Student: The target is AmmeMemoRadiSam system protein A, from Spirochaetales.

Target sequence: MELNLDNKEKEYYLKISRQAIADELGITFKTDIDPNYNPPHGKDLYGVFVTLTEEGELRGCIGYIRGYESLVNSIRKMAKEAAFHDFRFGPLRKEEFEKIKIEISILSPMQKINSIDEIVIGRDGLMITRQNYSGLLLPQVPVEYNWDLKTYLEHLCMKAGLPTNAYNLPGTIIYRFSAYIFSED

Starting binder: MKKVLEFKDTQEEVFKKLREYLPDPKAMYSIEDGSLIVEMEDGRTFRVRKEKLENGKLHVTVYQLN

Structure prediction before any mutation:
Amino acid sequence: MELNLDNKEKEYYLKISRQAIADELGITFKTDIDPNYNPPHGKDLYGVFVTLTEEGELRGCIGYIRGYESLVNSIRKMAKEAAFHDFRFGPLRKEEFEKIKIEISILSPMQKINSIDEIVIGRDGLMITRQNYSGLLLPQVPVEYNWDLKTYLEHLCMKAGLPTNAYNLPGTIIYRFSAYIFSED
Amino acid sequence: MKKVLEFKDTQEEVFKKLREYLPDPKAMYSIEDGSLIVEMEDGRTFRVRKEKLENGKLHVTVYQLN
């Protein structure tokens, strides 16, 4: 199940993200949003992360890992969460509005795997759960660090606070997902 | 799940206290009820619930999940 968005839909999501942030800041911001446009995937239930960078540095990153509500609503909410509720950075200020860049990551539904042989580096993000521990790594991470599958799984375990061999233990569940990522120019 | 922190304060002080209690989180994401899940590098996971009070302050409760 692979997500495919045309440029109009990607631009729509980026614009509603920026509008949601502007509205919260009290800025009069006019996006060129077609009020009659219905994005083809807008009502679908996807996980989504909104990432804000400022001058190339992380400024906020919050998301849903599951599709709790429509993609459109999730994007609006996660844009505001990343901008105003990421306590690592504090609430976005008005003077920062023109300095940020927005990136949206749409996550496919999680698919439980039966064997680590199903994992494809570069295609698959992973989530691991065991008892009350969980961790998640996005599909680009092992590519960025040039990890092999074993290393990817060990880091996933560490991300979850599990022993590095936890992916071999009974009671461990691994899910795969894809991420469809796009950003403002 | 165990409550590990509870307080009422302004948003600015809430952020400051959360940074002090949960320094350098590795991931944060929202769940359905609006709570924030905070994952620490050591594997500890917390649920941060925020509720807006009528006086403009926030009532914050932090639960450790594991």

All structures and binding effects here are computed predictions, not measurements.

In the first round, the binder gets glutamine in place of Ile31 and threonine in place of Val38. How would you characterise the effect?

Tutor: Predicted binding improves, so this becomes the working design. Position 31, on the second strand, only grazes target Tyr64 and Tyr68 either way. On the third strand, Thr38 merely brushes target Phe87, where valine packed. These contacts don't explain the gain, and neither mutation can be credited alone.

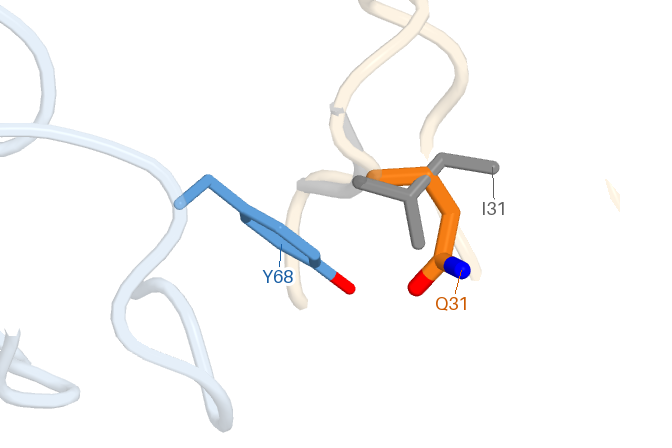
Glutamine in place of Ile31 near target Tyr68, with the old side chain gray, the new one orange and the target blue. Here and below, any dashes link polar atoms that lie close in one sampled model; a bond that most other predictions lack is treated as absent in the text.

Student: Is tyrosine in place of Leu18 an upgrade or a downgrade?

Tutor: A large predicted downgrade. This first-helix position still packs on target Phe87, but the binder's Arg19 stops doing so. The bulkier ring may crowd their shared site.

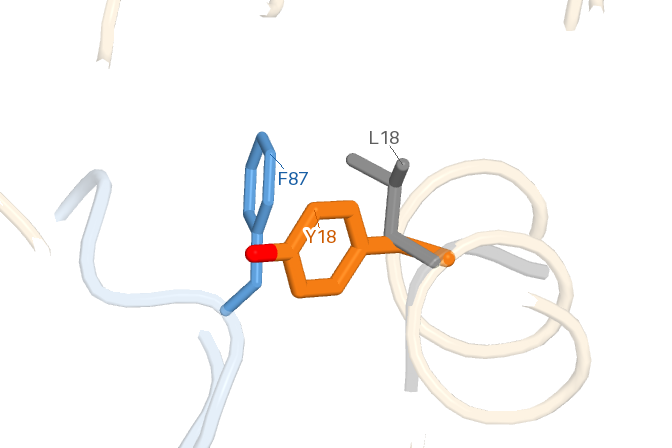
Tyrosine in place of Leu18, with target Phe87.

Student: Is binding preserved with leucine in place of Arg19 and serine in place of Asn66?

Tutor: No, it's predicted to drop. From the first helix, Arg19 hydrogen-bonds to target Phe87's backbone and packs on Phe87 and Arg88; leucine keeps only the Phe87 packing. At the binder's tail, Ser66 retains target Tyr133 but loses Asn132. A new hydrogen bond from binder Lys50 to target His85 apparently doesn't compensate.

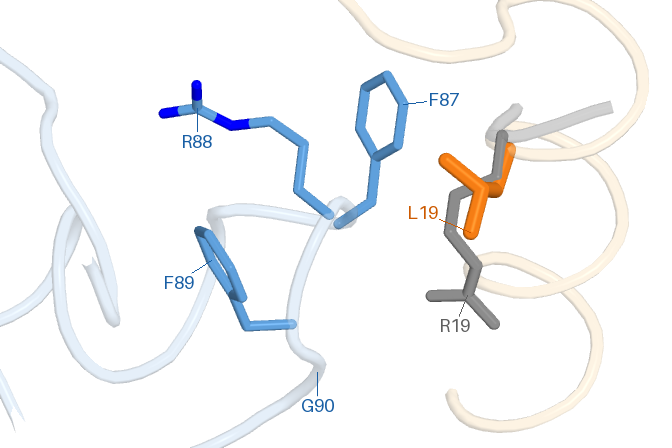
Leucine in place of Arg19, with target Phe87 through Gly90.

Student: Is methionine in place of Ala27 likely to strengthen binding?

Tutor: Yes, the prediction favors it, and it joins the working design. Alanine on the second strand had no steady target contact. Methionine's long, flexible side chain reaches target Phe49 and Leu136, probably burying more hydrophobic surface.

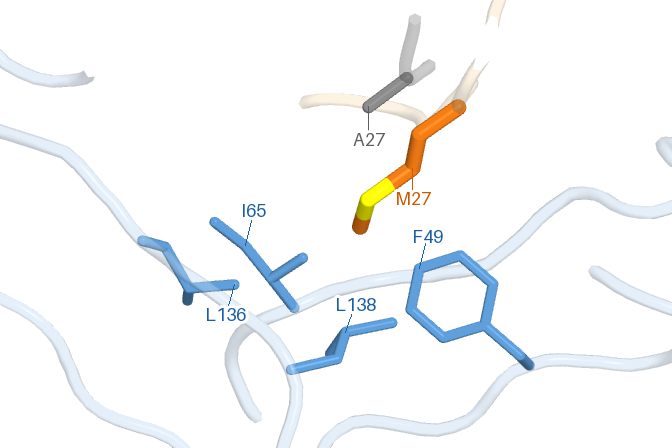
Methionine in place of Ala27, with target Phe49, Ile65, Leu136 and Leu138.

Student: True or false: with glutamate in place of Ser30, the binder falls behind the working design.

Tutor: False; modelled binding is about equal, so serine stays. Both make this strand's backbone hydrogen bond to target Gly63 and pack on Tyr64. Glutamate trades target Met78 for Ile62 and Glu81, whose like charge may offset any benefit. Binder Met28 also loses target Asp86.

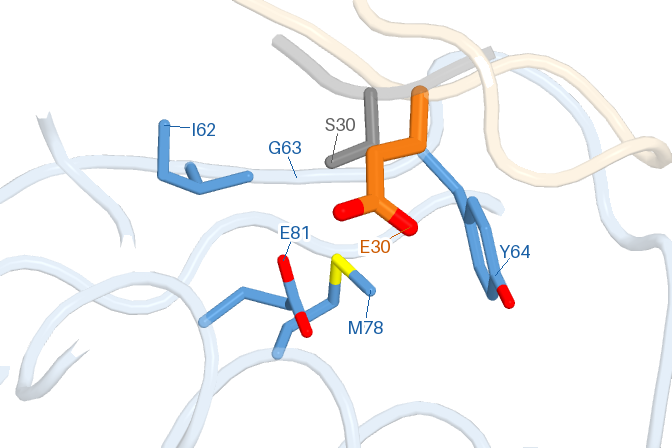
Glutamate in place of Ser30, with target Ile62, Gly63, Tyr64, Met78 and Glu81.

Student: What is the effect of valine in place of Lys26 with threonine in place of Glu32?

Tutor: Predicted binding is essentially unaltered, and neither is kept. Val26 adds second-strand packing on target Lys159, while loop residue Thr32 meets target Tyr68 as glutamate did. Binder Ser30 gains a hydrogen bond to target Glu81, without net benefit.

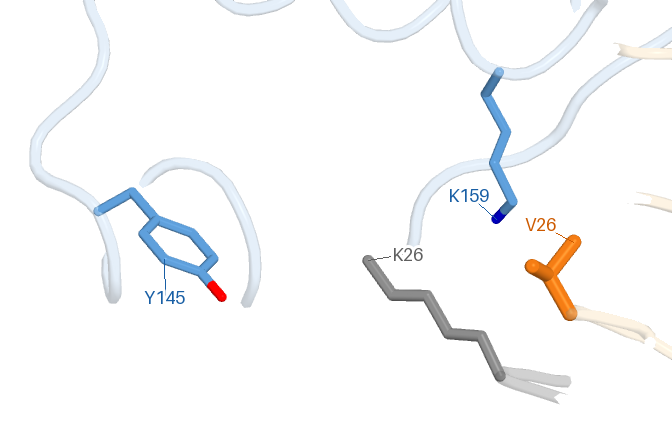
Valine in place of Lys26, with target Tyr145 and Lys159.

Student: Aspartate in place of Glu32, with phenylalanine in place of Glu41: upgrade or downgrade?

Tutor: A predicted downgrade. Asp32 still packs on target Tyr68, and loop position 41 has no steady target contact either way. Binder Lys26 now sits near target Lys159, which could repel it, but the mutated residues' contacts offer no explanation.

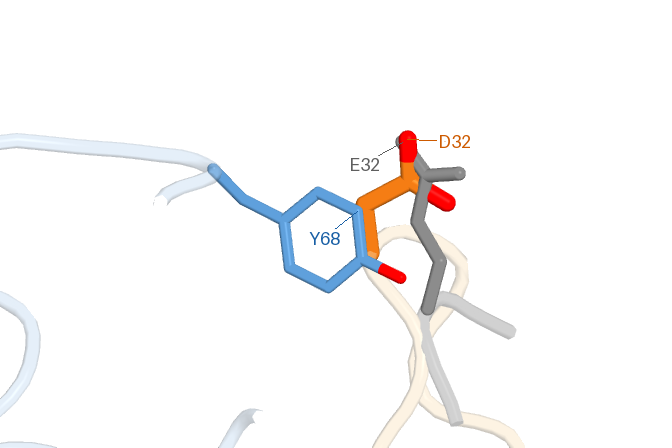
Aspartate in place of Glu32, with target Tyr68.

Student: Does binding survive tyrosine in place of Phe15 and lysine in place of Met28?

Tutor: It's predicted to fall sharply, with no reliable bound arrangement emerging. Phe15, on the first helix, had packed on target His85, Phe87, Gly90 and Pro91; Met28, on the second strand, on target Ile62, Asp86, Phe87 and Arg88. Burying lysine's charge could be costly, though this pair can't assign blame.

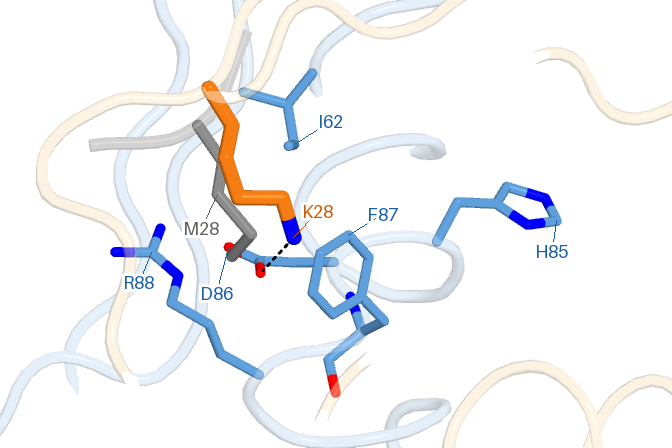
Lysine in place of Met28, with target Ile62 and His85 through Arg88.

Student: Are valine in place of Arg19 and leucine in place of Gln31 likely to help?

Tutor: No, they're expected to weaken binding. Valine packs on target Phe87 but gives up the backbone hydrogen bond and the contact with target Arg88. Leu31, like glutamine, only skims target Tyr64 and Tyr68, making position 19 the likelier cause.

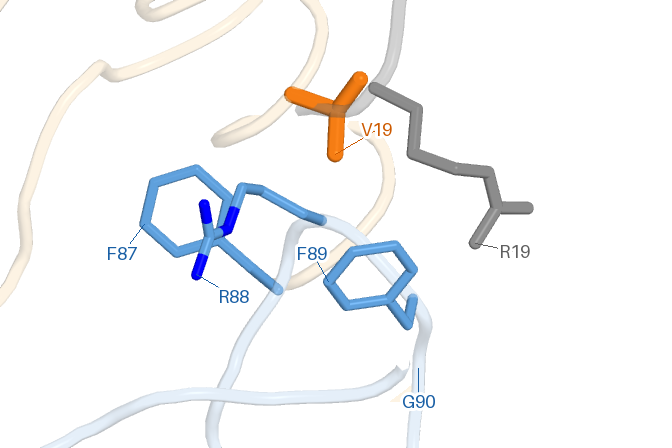
Valine in place of Arg19, with target Phe87 through Gly90.

Student: True or false: alanine in place of Met27 with phenylalanine in place of Met28 binds less well.

Tutor: True, as modelled. Ala27 gives up target Phe49 and Leu136, undoing the earlier gain. Phe28 keeps methionine's four partners, though binder Leu36 loses target Phe87. The ring's own effect can't be separated out.

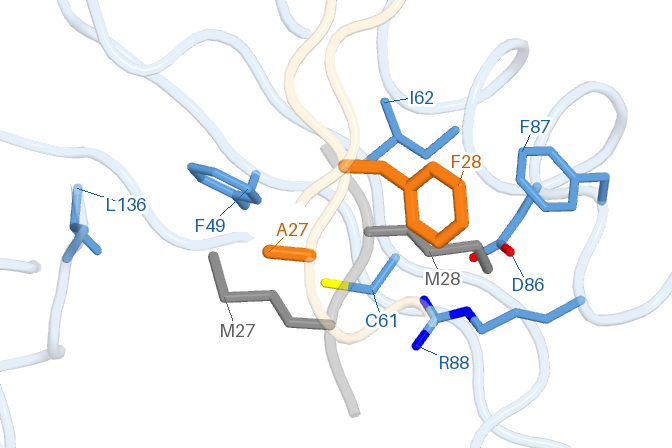
Alanine in place of Met27 and phenylalanine in place of Met28, with target Phe49, Cys61, Ile62, Asp86 through Arg88 and Leu136.

Student: How would you characterise alanine in place of Ser30 with asparagine in place of Glu32?

Tutor: Neutral in the prediction, so the working design stands. Ala30 keeps the backbone bond to target Gly63 and the packing on Tyr64 and Met78; Asn32 still meets target Tyr68. Serine's hydroxyl and glutamate's charge both look dispensable.

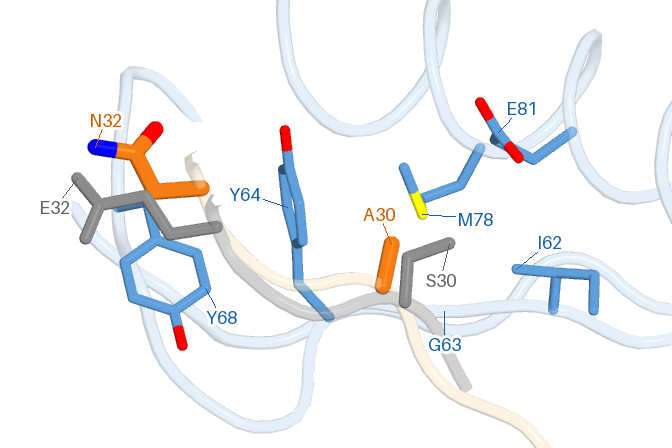
Alanine in place of Ser30 and asparagine in place of Glu32, with target Ile62 through Tyr64, Tyr68, Met78 and Glu81.

Student: Is glutamate in place of Arg19 with arginine in place of Glu39 a step up or down?

Tutor: A large predicted step down. Glu19 loses the hydrogen bond and hardly reaches target Phe87 and Arg88. On the third strand, Glu39 only grazed target Lys159; arginine packs on it and hydrogen-bonds to its backbone, but brings two positive charges together.

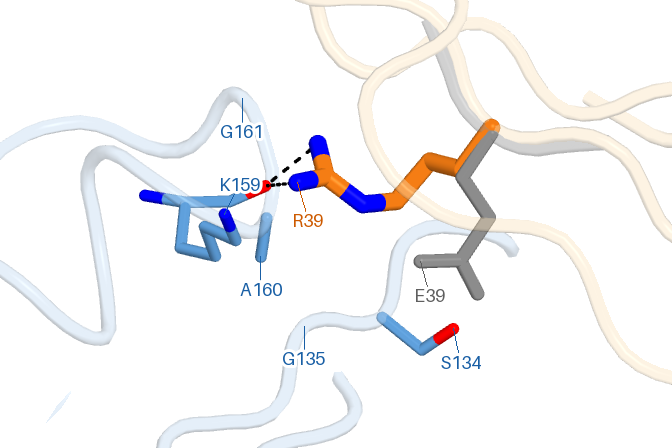
Arginine in place of Glu39, with target Ser134, Gly135 and Lys159 through Gly161, the old binder laid onto the new pose.

Student: Is binding preserved with just glutamate in place of Arg19?

Tutor: No, predicted binding is reduced. Again, contact with target Phe87 and Arg88 fades, and glutamate cannot donate arginine's hydrogen bond. The drop is smaller than the pair's, suggesting Arg39 added its own cost.

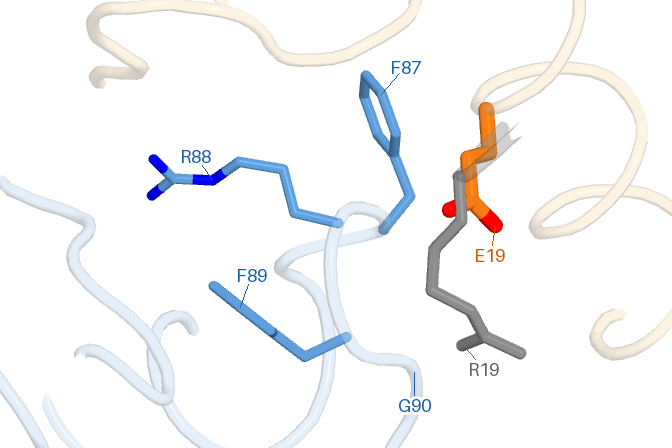
Glutamate in place of Arg19, with target Phe87 through Gly90.

Student: Is alanine in place of Met28 likely to strengthen binding?

Tutor: No, it's expected to weaken it greatly. Methionine's packing on target Ile62, Asp86, Phe87 and Arg88 gives way to glancing contact with Phe49 and Cys61 through Gly63. Binder Thr38 now packs on target Phe87, but alanine probably leaves a hollow.

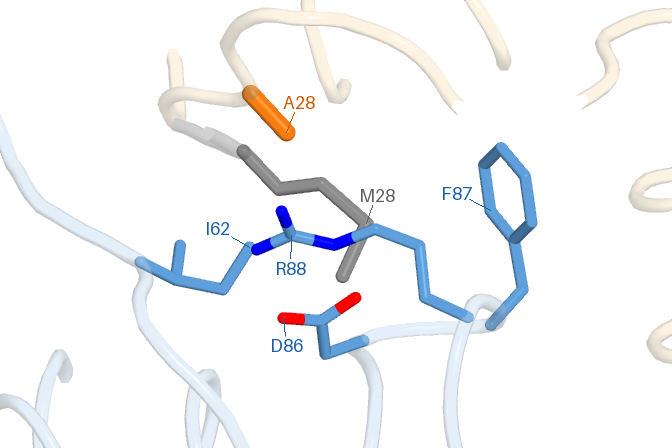
Alanine in place of Met28, with target Ile62 and Asp86 through Arg88.

Student: True or false: proline in place of Tyr29 with threonine in place of Leu36 costs binding.

Tutor: True; the predicted loss is large, and no trustworthy complex emerges. Tyr29 had packed on target Phe49 and Ile65, and third-strand Leu36 on target Ile62 and Phe87. Proline may distort the strand that pairs with the target, while threonine offers less hydrophobic bulk. Either could be responsible.

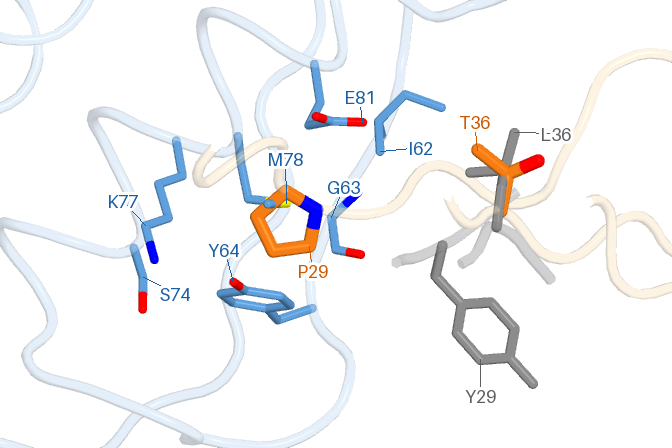
Proline in place of Tyr29 and threonine in place of Leu36, laid onto the earlier design's pose, with target Ile62 through Tyr64, Ser74, Lys77, Met78 and Glu81.

Student: What is the effect of valine in place of Pro25 with isoleucine in place of Ser30?

Tutor: Predicted binding improves, and both enter the working design. Loop residue Val25 packs on target Phe87 and Arg88, as proline did. Ile30 keeps serine's contacts and adds target Ile62 and Glu81, though binder Leu36 loses Ile62. Broader packing without glutamate's charge plausibly helps, but valine may contribute too.

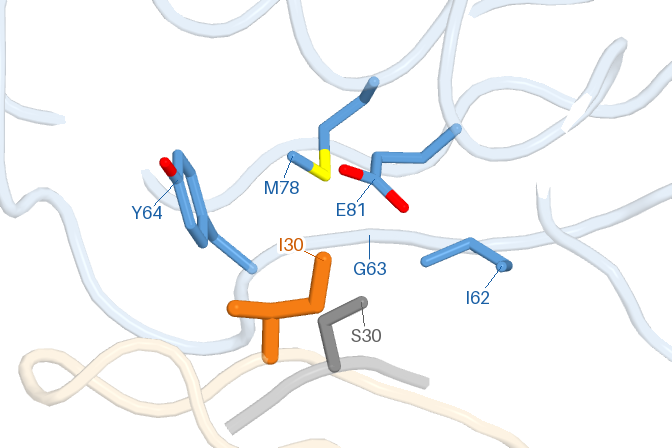
Isoleucine in place of Ser30, with target Ile62, Gly63, Tyr64, Met78 and Glu81.

Student: Is isoleucine in place of Gln31 an upgrade or a downgrade?

Tutor: Neither; it's a predicted sideways move, so glutamine stays. Both only brush target Tyr68, and binder Leu36 regains target Ile62 without evident benefit. Position 31 seems to matter little here.

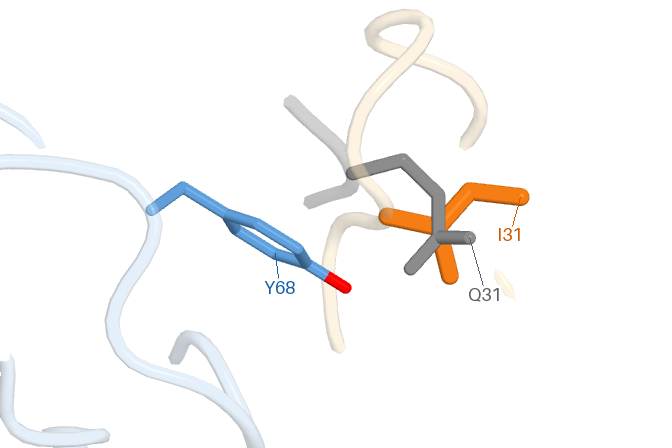
Isoleucine in place of Gln31, with target Tyr68.

Student: Is binding preserved with tyrosine in place of Phe15 alone?

Tutor: Yes, essentially preserved in the prediction, though phenylalanine stays. Tyrosine still packs on target His85, Phe87, Gly90 and Pro91, and exchanges Phe84 packing for hydrogen bonds to Phe84's backbone and His85. Shedding water from the hydroxyl may cancel their benefit. This points toward Lys28 in the earlier paired loss.

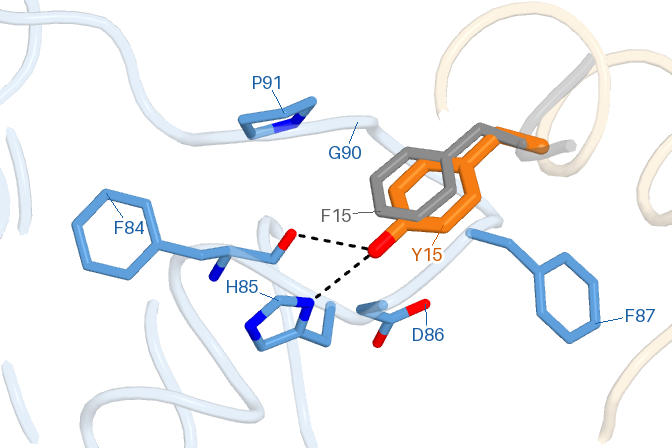
Tyrosine in place of Phe15, with target Phe84 through Phe87, Gly90 and Pro91.

Student: Which design is best overall?

Tutor: The one carrying Val25, Met27, Ile30, Gln31 and Thr38. It's predicted to bind far better than the start, with a confidently modelled interface.

Final binder: MKKVLEFKDTQEEVFKKLREYLPDVKMMYIQEDGSLITEMEDGRTFRVRKEKLENGKLHVTVYQLN

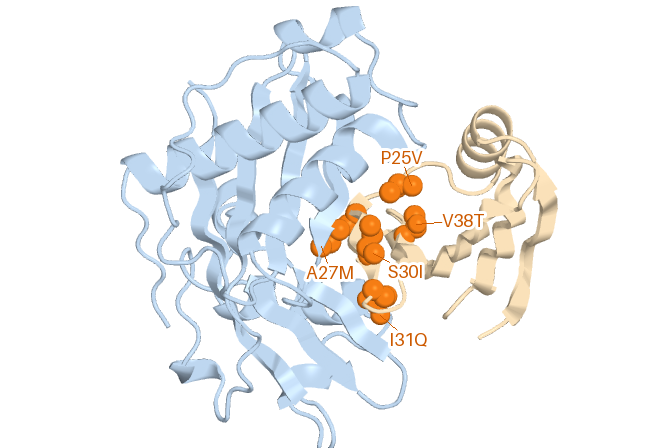
The whole final complex, with the target pale blue, the binder pale orange and side chains that differ from the start as orange spheres.

Student: What does this target want from a binder?

Tutor: The predictions favor surrounding target Phe87 with hydrophobic side chains: the binder's Phe15, Leu18, Leu22, Val25, Met28 and Leu36. Position 15 accepts either phenylalanine or tyrosine, 28 seems to need uncharged bulk, and 19 does best as arginine, hydrogen-bonded to target Phe87's backbone.

They also favor an intact second strand, with Met27 reaching target Phe49 and Leu136, Tyr29 on target Phe49 and Ile65, and position 30 backbone-bonded to target Gly63, probably best as isoleucine. Binder Glu39 forms a salt bridge with target Lys159 in the final model, while positions 31 and 32 look fairly tolerant.

They argue against tyrosine at 18, alanine at 27 or 28, and replacing Arg19. Lysine at 28, proline at 29, threonine at 36 and arginine at 39 are suspect too, though each appears only alongside another mutation.